A binder for this site on a bacterial PadR-type transcription regulator (a PadR N-terminal domain-containing protein) faced a chemically mixed surface. Aromatic rings, flexible basic side chains and exposed backbone lay close together, and any polar group stripped of water would need a new partner. A ranked series of variants of a 94-residue minibinder probed this problem, each candidate being made from the best design so far, called the template. All structures and effects on binding were computed, not measured.

Target sequence: MVTLQNAVKMYIPMTETMYYILLSLVEEKHGYGIMQDVEKITNKRLTLGAGTIYKSISKLEIDGLIKSVKVEDRRKIYKTTELGREILEIEVKRLNELNRNGILLLERSK

Starting binder: MEELRRELAGLTGQEALERLPQFLYEALPEEAEEVFWVTAEAGMRKAVETGEEIDFEEFVGNLASIYAMEGNLSAEQLRAYRKEVRARLEKILQ

## Candidate 1: Y25R

The Y25R variant showed reduced predicted binding, and the starting design remained the template. The edit replaced an aromatic ring in binder helix 2 with a flexible cation. Neither design could be placed reliably on the target, so contacts could not explain the loss.

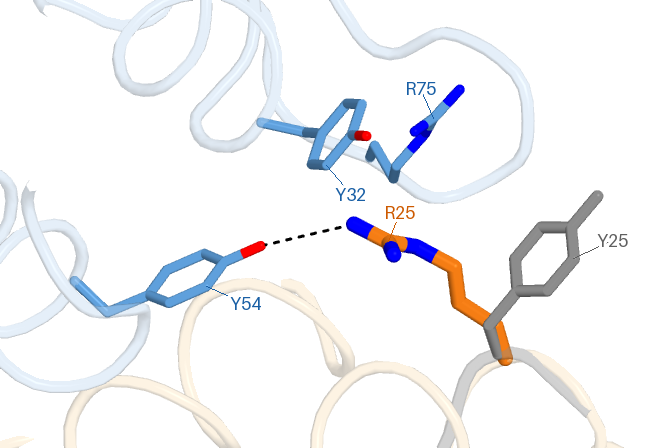
Y25R near target Tyr32, Tyr54 and Arg75, with the old binder overlaid on the new pose (old side chain gray, new orange, target blue). Only one of the repeated predictions is pictured each time, with dashes for its possible hydrogen bonds; the description keeps to bonds found in a majority of the models.

## Candidate 2: S65L

The S65L variant was expected to bind more avidly and became the template. The binder now adopted a well-defined pose, with Leu65 in helix 4 resting against target Tyr54 and Lys55. Leucine probably covered the ring and the lysine's hydrocarbon stem as a small, polar serine could not.

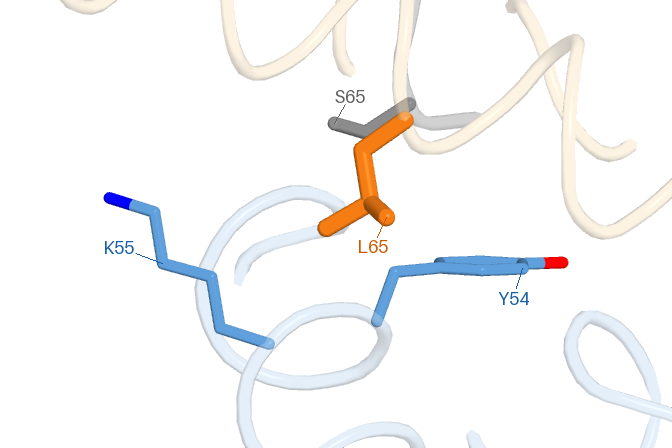
S65L beside target Tyr54 and Lys55.

## Candidate 3: M69I

Compared with the template, the binder carrying M69I gained predicted affinity, and the edit was kept. This helix 4 position still met target Tyr54 and Ile57 but exchanged Ser58 for Tyr78. The more rigid, branched isoleucine may have fitted well enough to outweigh a lost hydrogen bond between binder Asn62 and target Lys55.

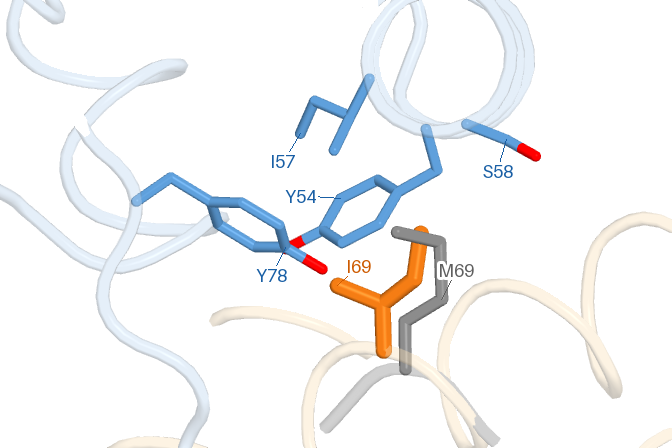
M69I among target Tyr54, Ile57, Ser58 and Tyr78.

## Candidate 4: E30K

With E30K made, the binder was predicted to bind about equally well, and the template stood. Glu30 in binder helix 3 only grazed target Arg74, and lysine found no lasting partner, suggesting that charge mattered little here.

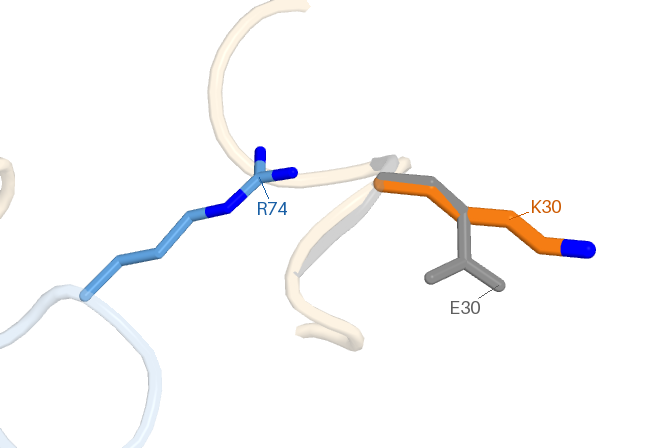
E30K near target Arg74.

## Candidate 5: L17R and E70M

The L17R/E70M variant showed greatly reduced predicted binding and was dropped. In the template, Leu17 (helix 2) merely brushed target Ala50, whereas Glu70 (helix 4) lay against target Tyr54 and hydrogen-bonded to both it and the Tyr32 backbone. The variant had no reliable pose. Losing those bonds was a plausible cause, but this pair could not separate the edits.

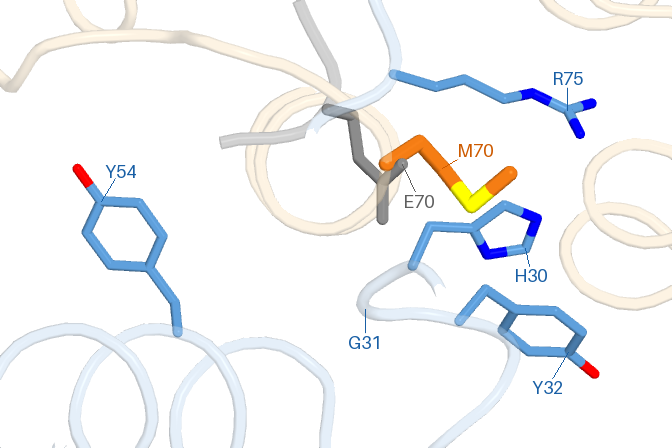
E70M with target Tyr32, Tyr54 and neighbouring residues.

## Candidate 6: E18N

The E18N variant was expected to bind more tightly and became the template. In binder helix 2, both side chains touched target Gly49 and hydrogen-bonded to the Ala50 backbone. The shorter, neutral amide may have suited this close approach, although the unchanged contacts did not explain the gain.

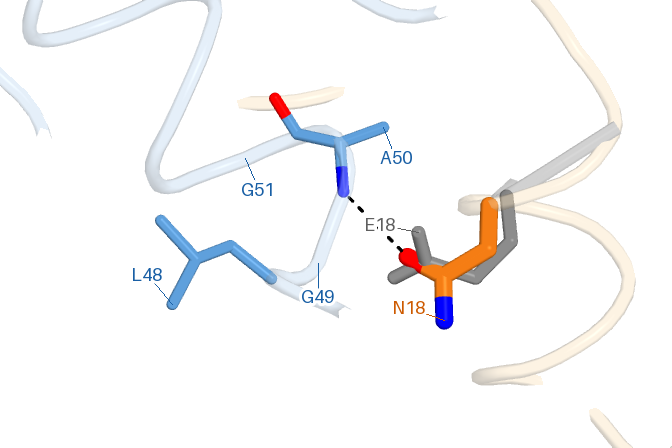
E18N beside target Leu48, Gly49, Ala50 and Gly51.

## Candidate 7: E58W and E70F

Relative to the template, the binder carrying E58W and E70F suffered a large loss of predicted affinity and was set aside. No dependable pose remained. Neither aromatic replacement in helix 4 could reproduce the carboxylate's role: a salt bridge from binder Glu58 to target Lys55, and hydrogen bonds from binder Glu70. Either loss, or the added bulk, could have contributed.

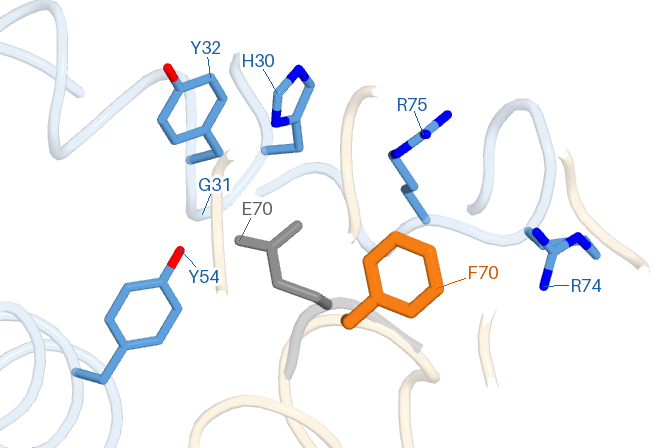
E70F overlaid on the earlier design's pose, near target Tyr32, Tyr54 and Arg75.

## Candidate 8: Y25G and E58S

With Y25G and E58S made, the binder was predicted to bind far worse, and neither edit was kept. Binder Tyr25 had lain against target His30, Tyr32 and Arg75, its backbone hydrogen-bonding to Arg75. The variant lacked both this ring and the charge at binder position 58, and its placement was uncertain. Glycine may also have loosened helix 2.

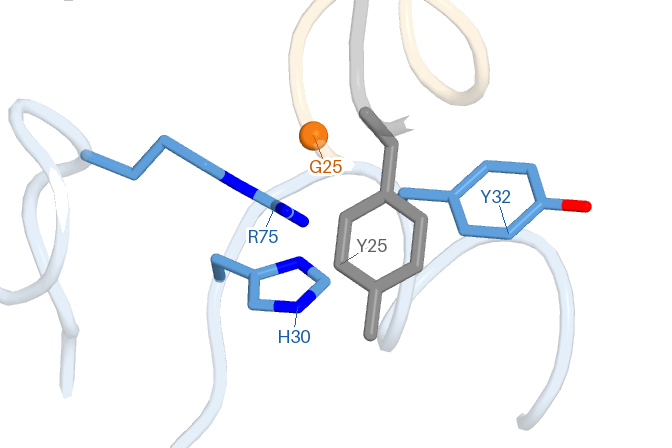
Y25G with target His30, Tyr32 and Arg75.

## Candidate 9: N18H and L24I

The N18H/L24I variant showed much weaker predicted binding and was discarded. In binder helix 2, His18 met target Met35 instead of Gly49 and the Ala50 backbone, while position 24 went from grazing target Arg75 to bonding with it through the binder backbone. Binder Pro29 and Ile66 lost contact with target Arg74 and Ala50, respectively. The damage could not be assigned to either edit alone.

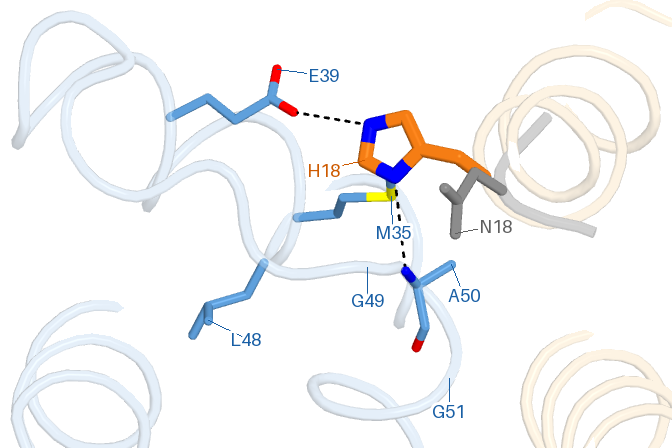
N18H near target Met35, Gly49 and Ala50.

## Candidate 10: E70M

The E70M variant was expected to bind far less avidly than the template, which was retained. This edit alone left the binder without a credible pose. Methionine has roughly glutamate's reach but no carboxylate, so the hydrogen bonds to target Tyr32 and Tyr54 probably anchored the interface.

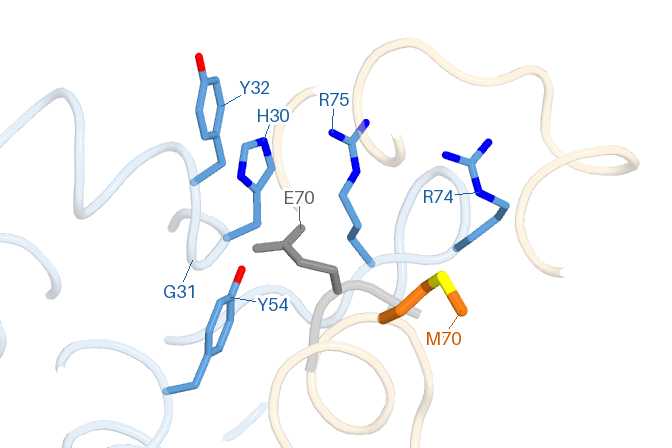
E70M among target His30, Gly31, Tyr32, Tyr54, Arg74 and Arg75.

## Candidate 11: Q22L

Compared with the template, the binder carrying Q22L lost much of its predicted affinity and was not kept. Gln22 in binder helix 2 had rested on target Tyr32, whereas leucine held no steady contact. The pose shifted, and binder Tyr25 and Pro29 no longer packed against target Arg75 and Arg74. The polar amide may have helped set the binder's orientation.

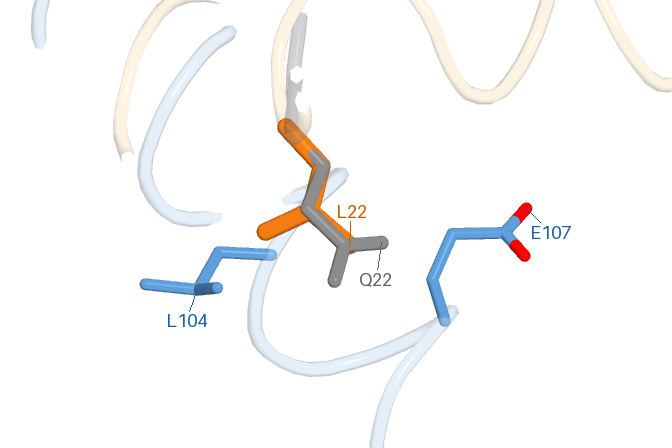
Q22L with target Leu104 and Glu107, the old binder overlaid on the new pose.

## Candidate 12: N72K

With N72K made, the binder was predicted to bind worse, so the template stood. This loop residue kept its contact with target Lys76 and added Val71, but binder Ile66 parted from target Ala50. A positive charge was perhaps unwelcome beside the target's basic Arg74 to Lys76 stretch.

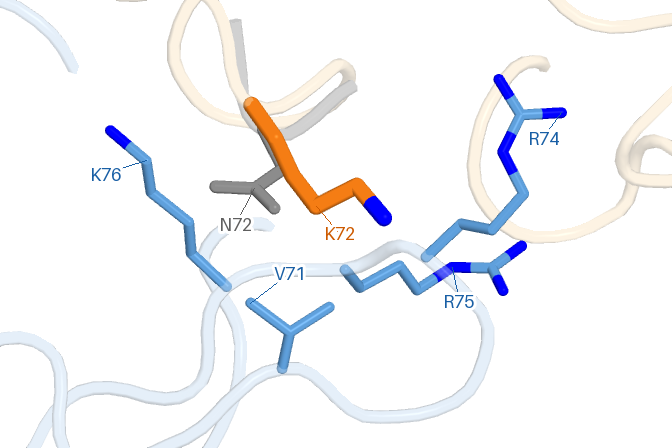
N72K near target Val71, Arg74, Arg75 and Lys76.

## Candidate 13: Y25T and E70N

The Y25T/E70N variant showed sharply reduced predicted binding and was dropped. Binder Thr25 retained only target Tyr32, losing His30 and Arg75. Binder Asn70 still hydrogen-bonded to target Tyr54 but no longer lay against it or reached the Tyr32 backbone. Both replacements may have been too short, though their shares were unresolved.

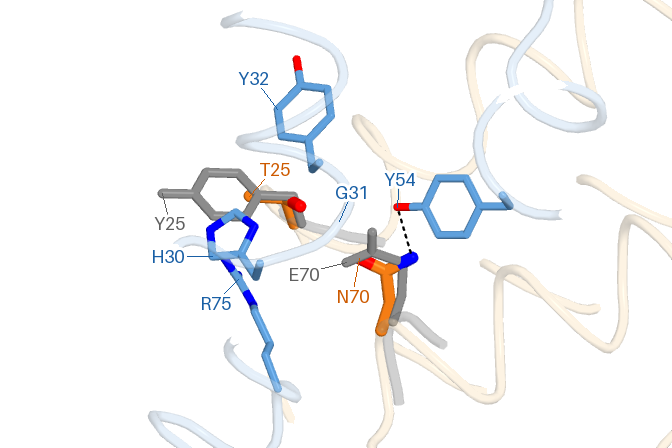
E70N and Y25T with target His30, Tyr32, Tyr54 and Arg75.

## Candidate 14: G13A

The G13A variant was expected to bind much as the template did and was not adopted. Neither glycine nor alanine at this position in binder helix 2 engaged the target persistently, consistent with the neutral result.

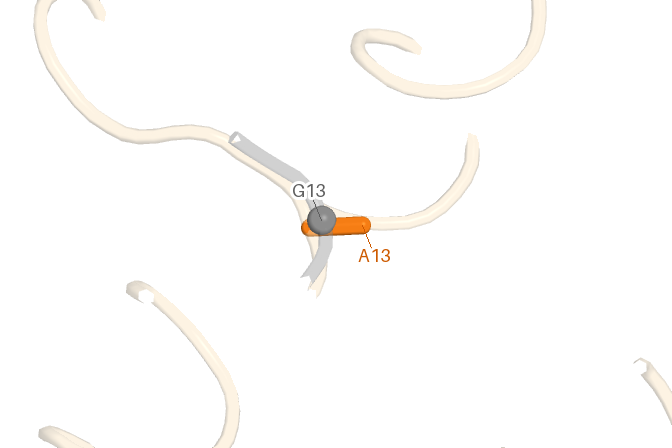
G13A, with no target residue close enough to be drawn.

## Candidate 15: I69T

Relative to the template, the binder carrying I69T lost predicted affinity, so isoleucine stayed. Both side chains reached from helix 4 to target Tyr54 and Tyr78. With the partners unchanged, the likely difference was that smaller, polar threonine offered the rings less hydrophobic surface.

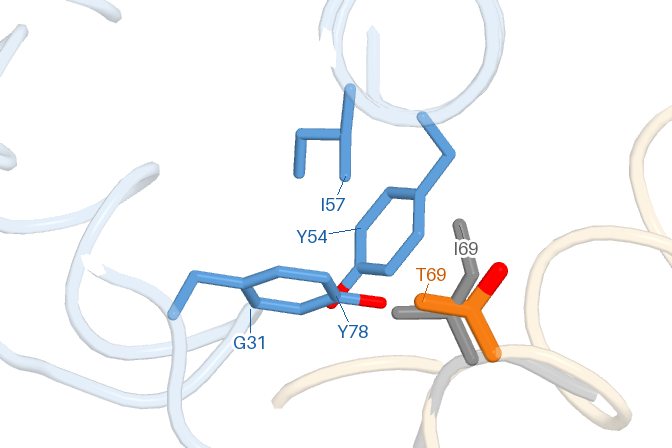
I69T among target Gly31, Tyr54, Ile57 and Tyr78.

## Candidate 16: Q22M and N62S

With Q22M and N62S made, the binder was predicted to bind far worse, and both were discarded. Binder Gln22 had touched target Tyr32, and binder Asn62 in helix 4 had touched target Gly51; the variant could not be positioned with confidence. The result echoed Q22L, but N62S may also have contributed.

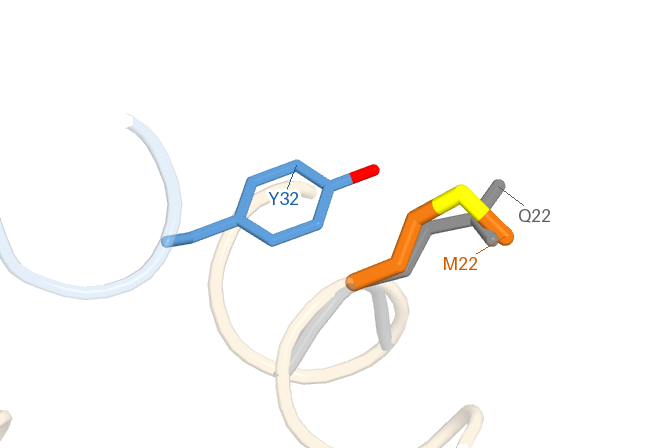
Q22M overlaid on the earlier design's pose, beside target Tyr32.

## Candidate 17: Y25N

The Y25N variant showed essentially unchanged predicted binding, and the template kept tyrosine. Binder Asn25 preserved the contact with target Tyr32 and the backbone hydrogen bond to target Arg75. It gave up packing against target His30 and Arg75, and binder Pro29 left target Arg74, but a new side-chain hydrogen bond to Arg75 apparently compensated.

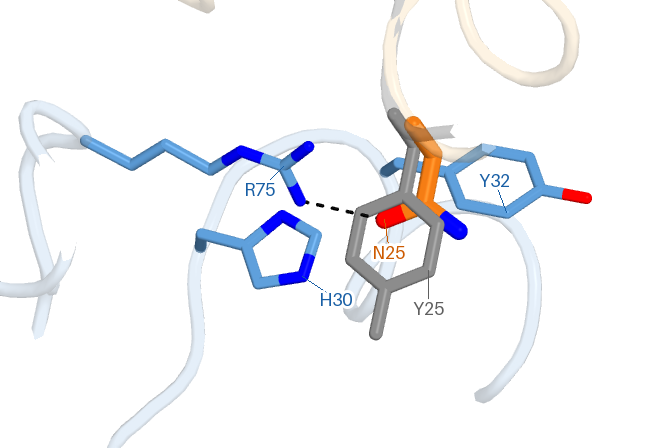
Y25N with target His30, Tyr32 and Arg75.

## Candidate 18: N18I

The N18I variant was expected to bind far less avidly and was set aside. Binder Ile18 only skimmed target Met35 and Ala50, losing asparagine's contact with Gly49 and its bond to the Ala50 backbone. This exposed backbone seemed to need a polar partner.

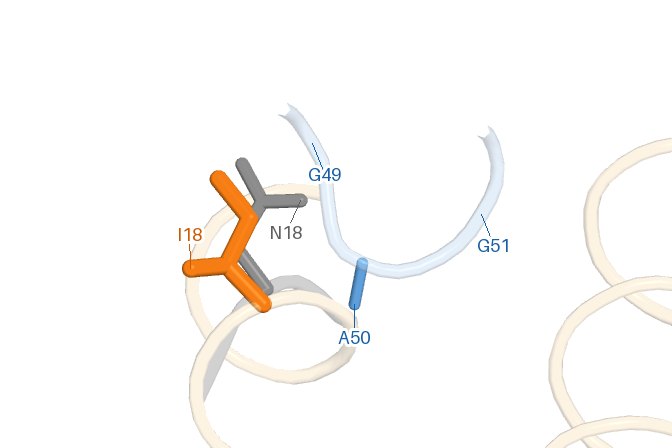
N18I beside target Gly49, Ala50 and Gly51.

## Candidate 19: N62D and G71T

Compared with the template, the binder carrying N62D and G71T gained predicted affinity, and both helix 4 edits were kept. Binder Asp62 stayed against target Gly51 and added a salt bridge to Lys55, while binder position 71 only brushed target Arg74 before and after. The salt bridge was the likelier explanation, but neither edit was tested alone.

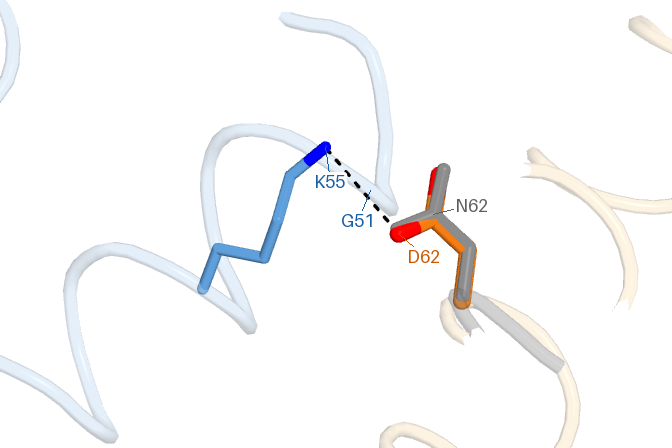
N62D beside target Gly51 and Lys55.

## What the predictions favored

Candidate 19 was the best design overall. It carried E18N, N62D, S65L, M69I and G71T, had a confidently modelled interface, and was predicted to bind far better than the start.

Final binder: MEELRRELAGLTGQEALNRLPQFLYEALPEEAEEVFWVTAEAGMRKAVETGEEIDFEEFVGDLALIYAIETNLSAEQLRAYRKEVRARLEKILQ

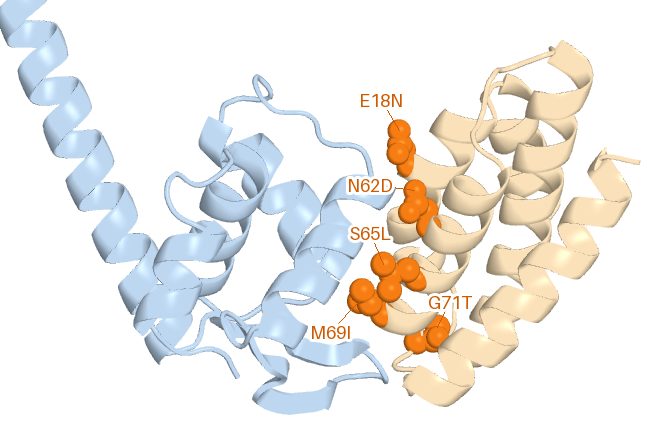
The final complex, with the target pale blue, the binder pale orange and side chains that differ from the start as orange spheres.

The predictions favored a hydrophobic patch around target Tyr54, formed by binder Leu65, Ile66 and Ile69 in helix 4 and Pro21 in helix 2. Leucine outranked serine at position 65, and isoleucine outranked methionine and threonine at 69. Beside this patch, binder Glu70 bonded to target Tyr54 and the Tyr32 backbone, and every candidate that replaced it fared far worse. Acidic binder residues at 58 and 62 paired with target Lys55, although their individual contributions were never isolated.

In binder helix 2, the predictions favored Asn18 against the target's Ala50 backbone and Gln22 against its Tyr32. Binder position 25 accepted tyrosine or asparagine, both of which engaged target Tyr32 and Arg75, while binder Pro29 and Asn72 met target Arg74 and Lys76. The models disfavored hydrophobic replacements at binder positions 18, 22 and 70, small polar residues in the hydrophobic patch, and positive charges at 25 or 72, next to the target's basic stretch.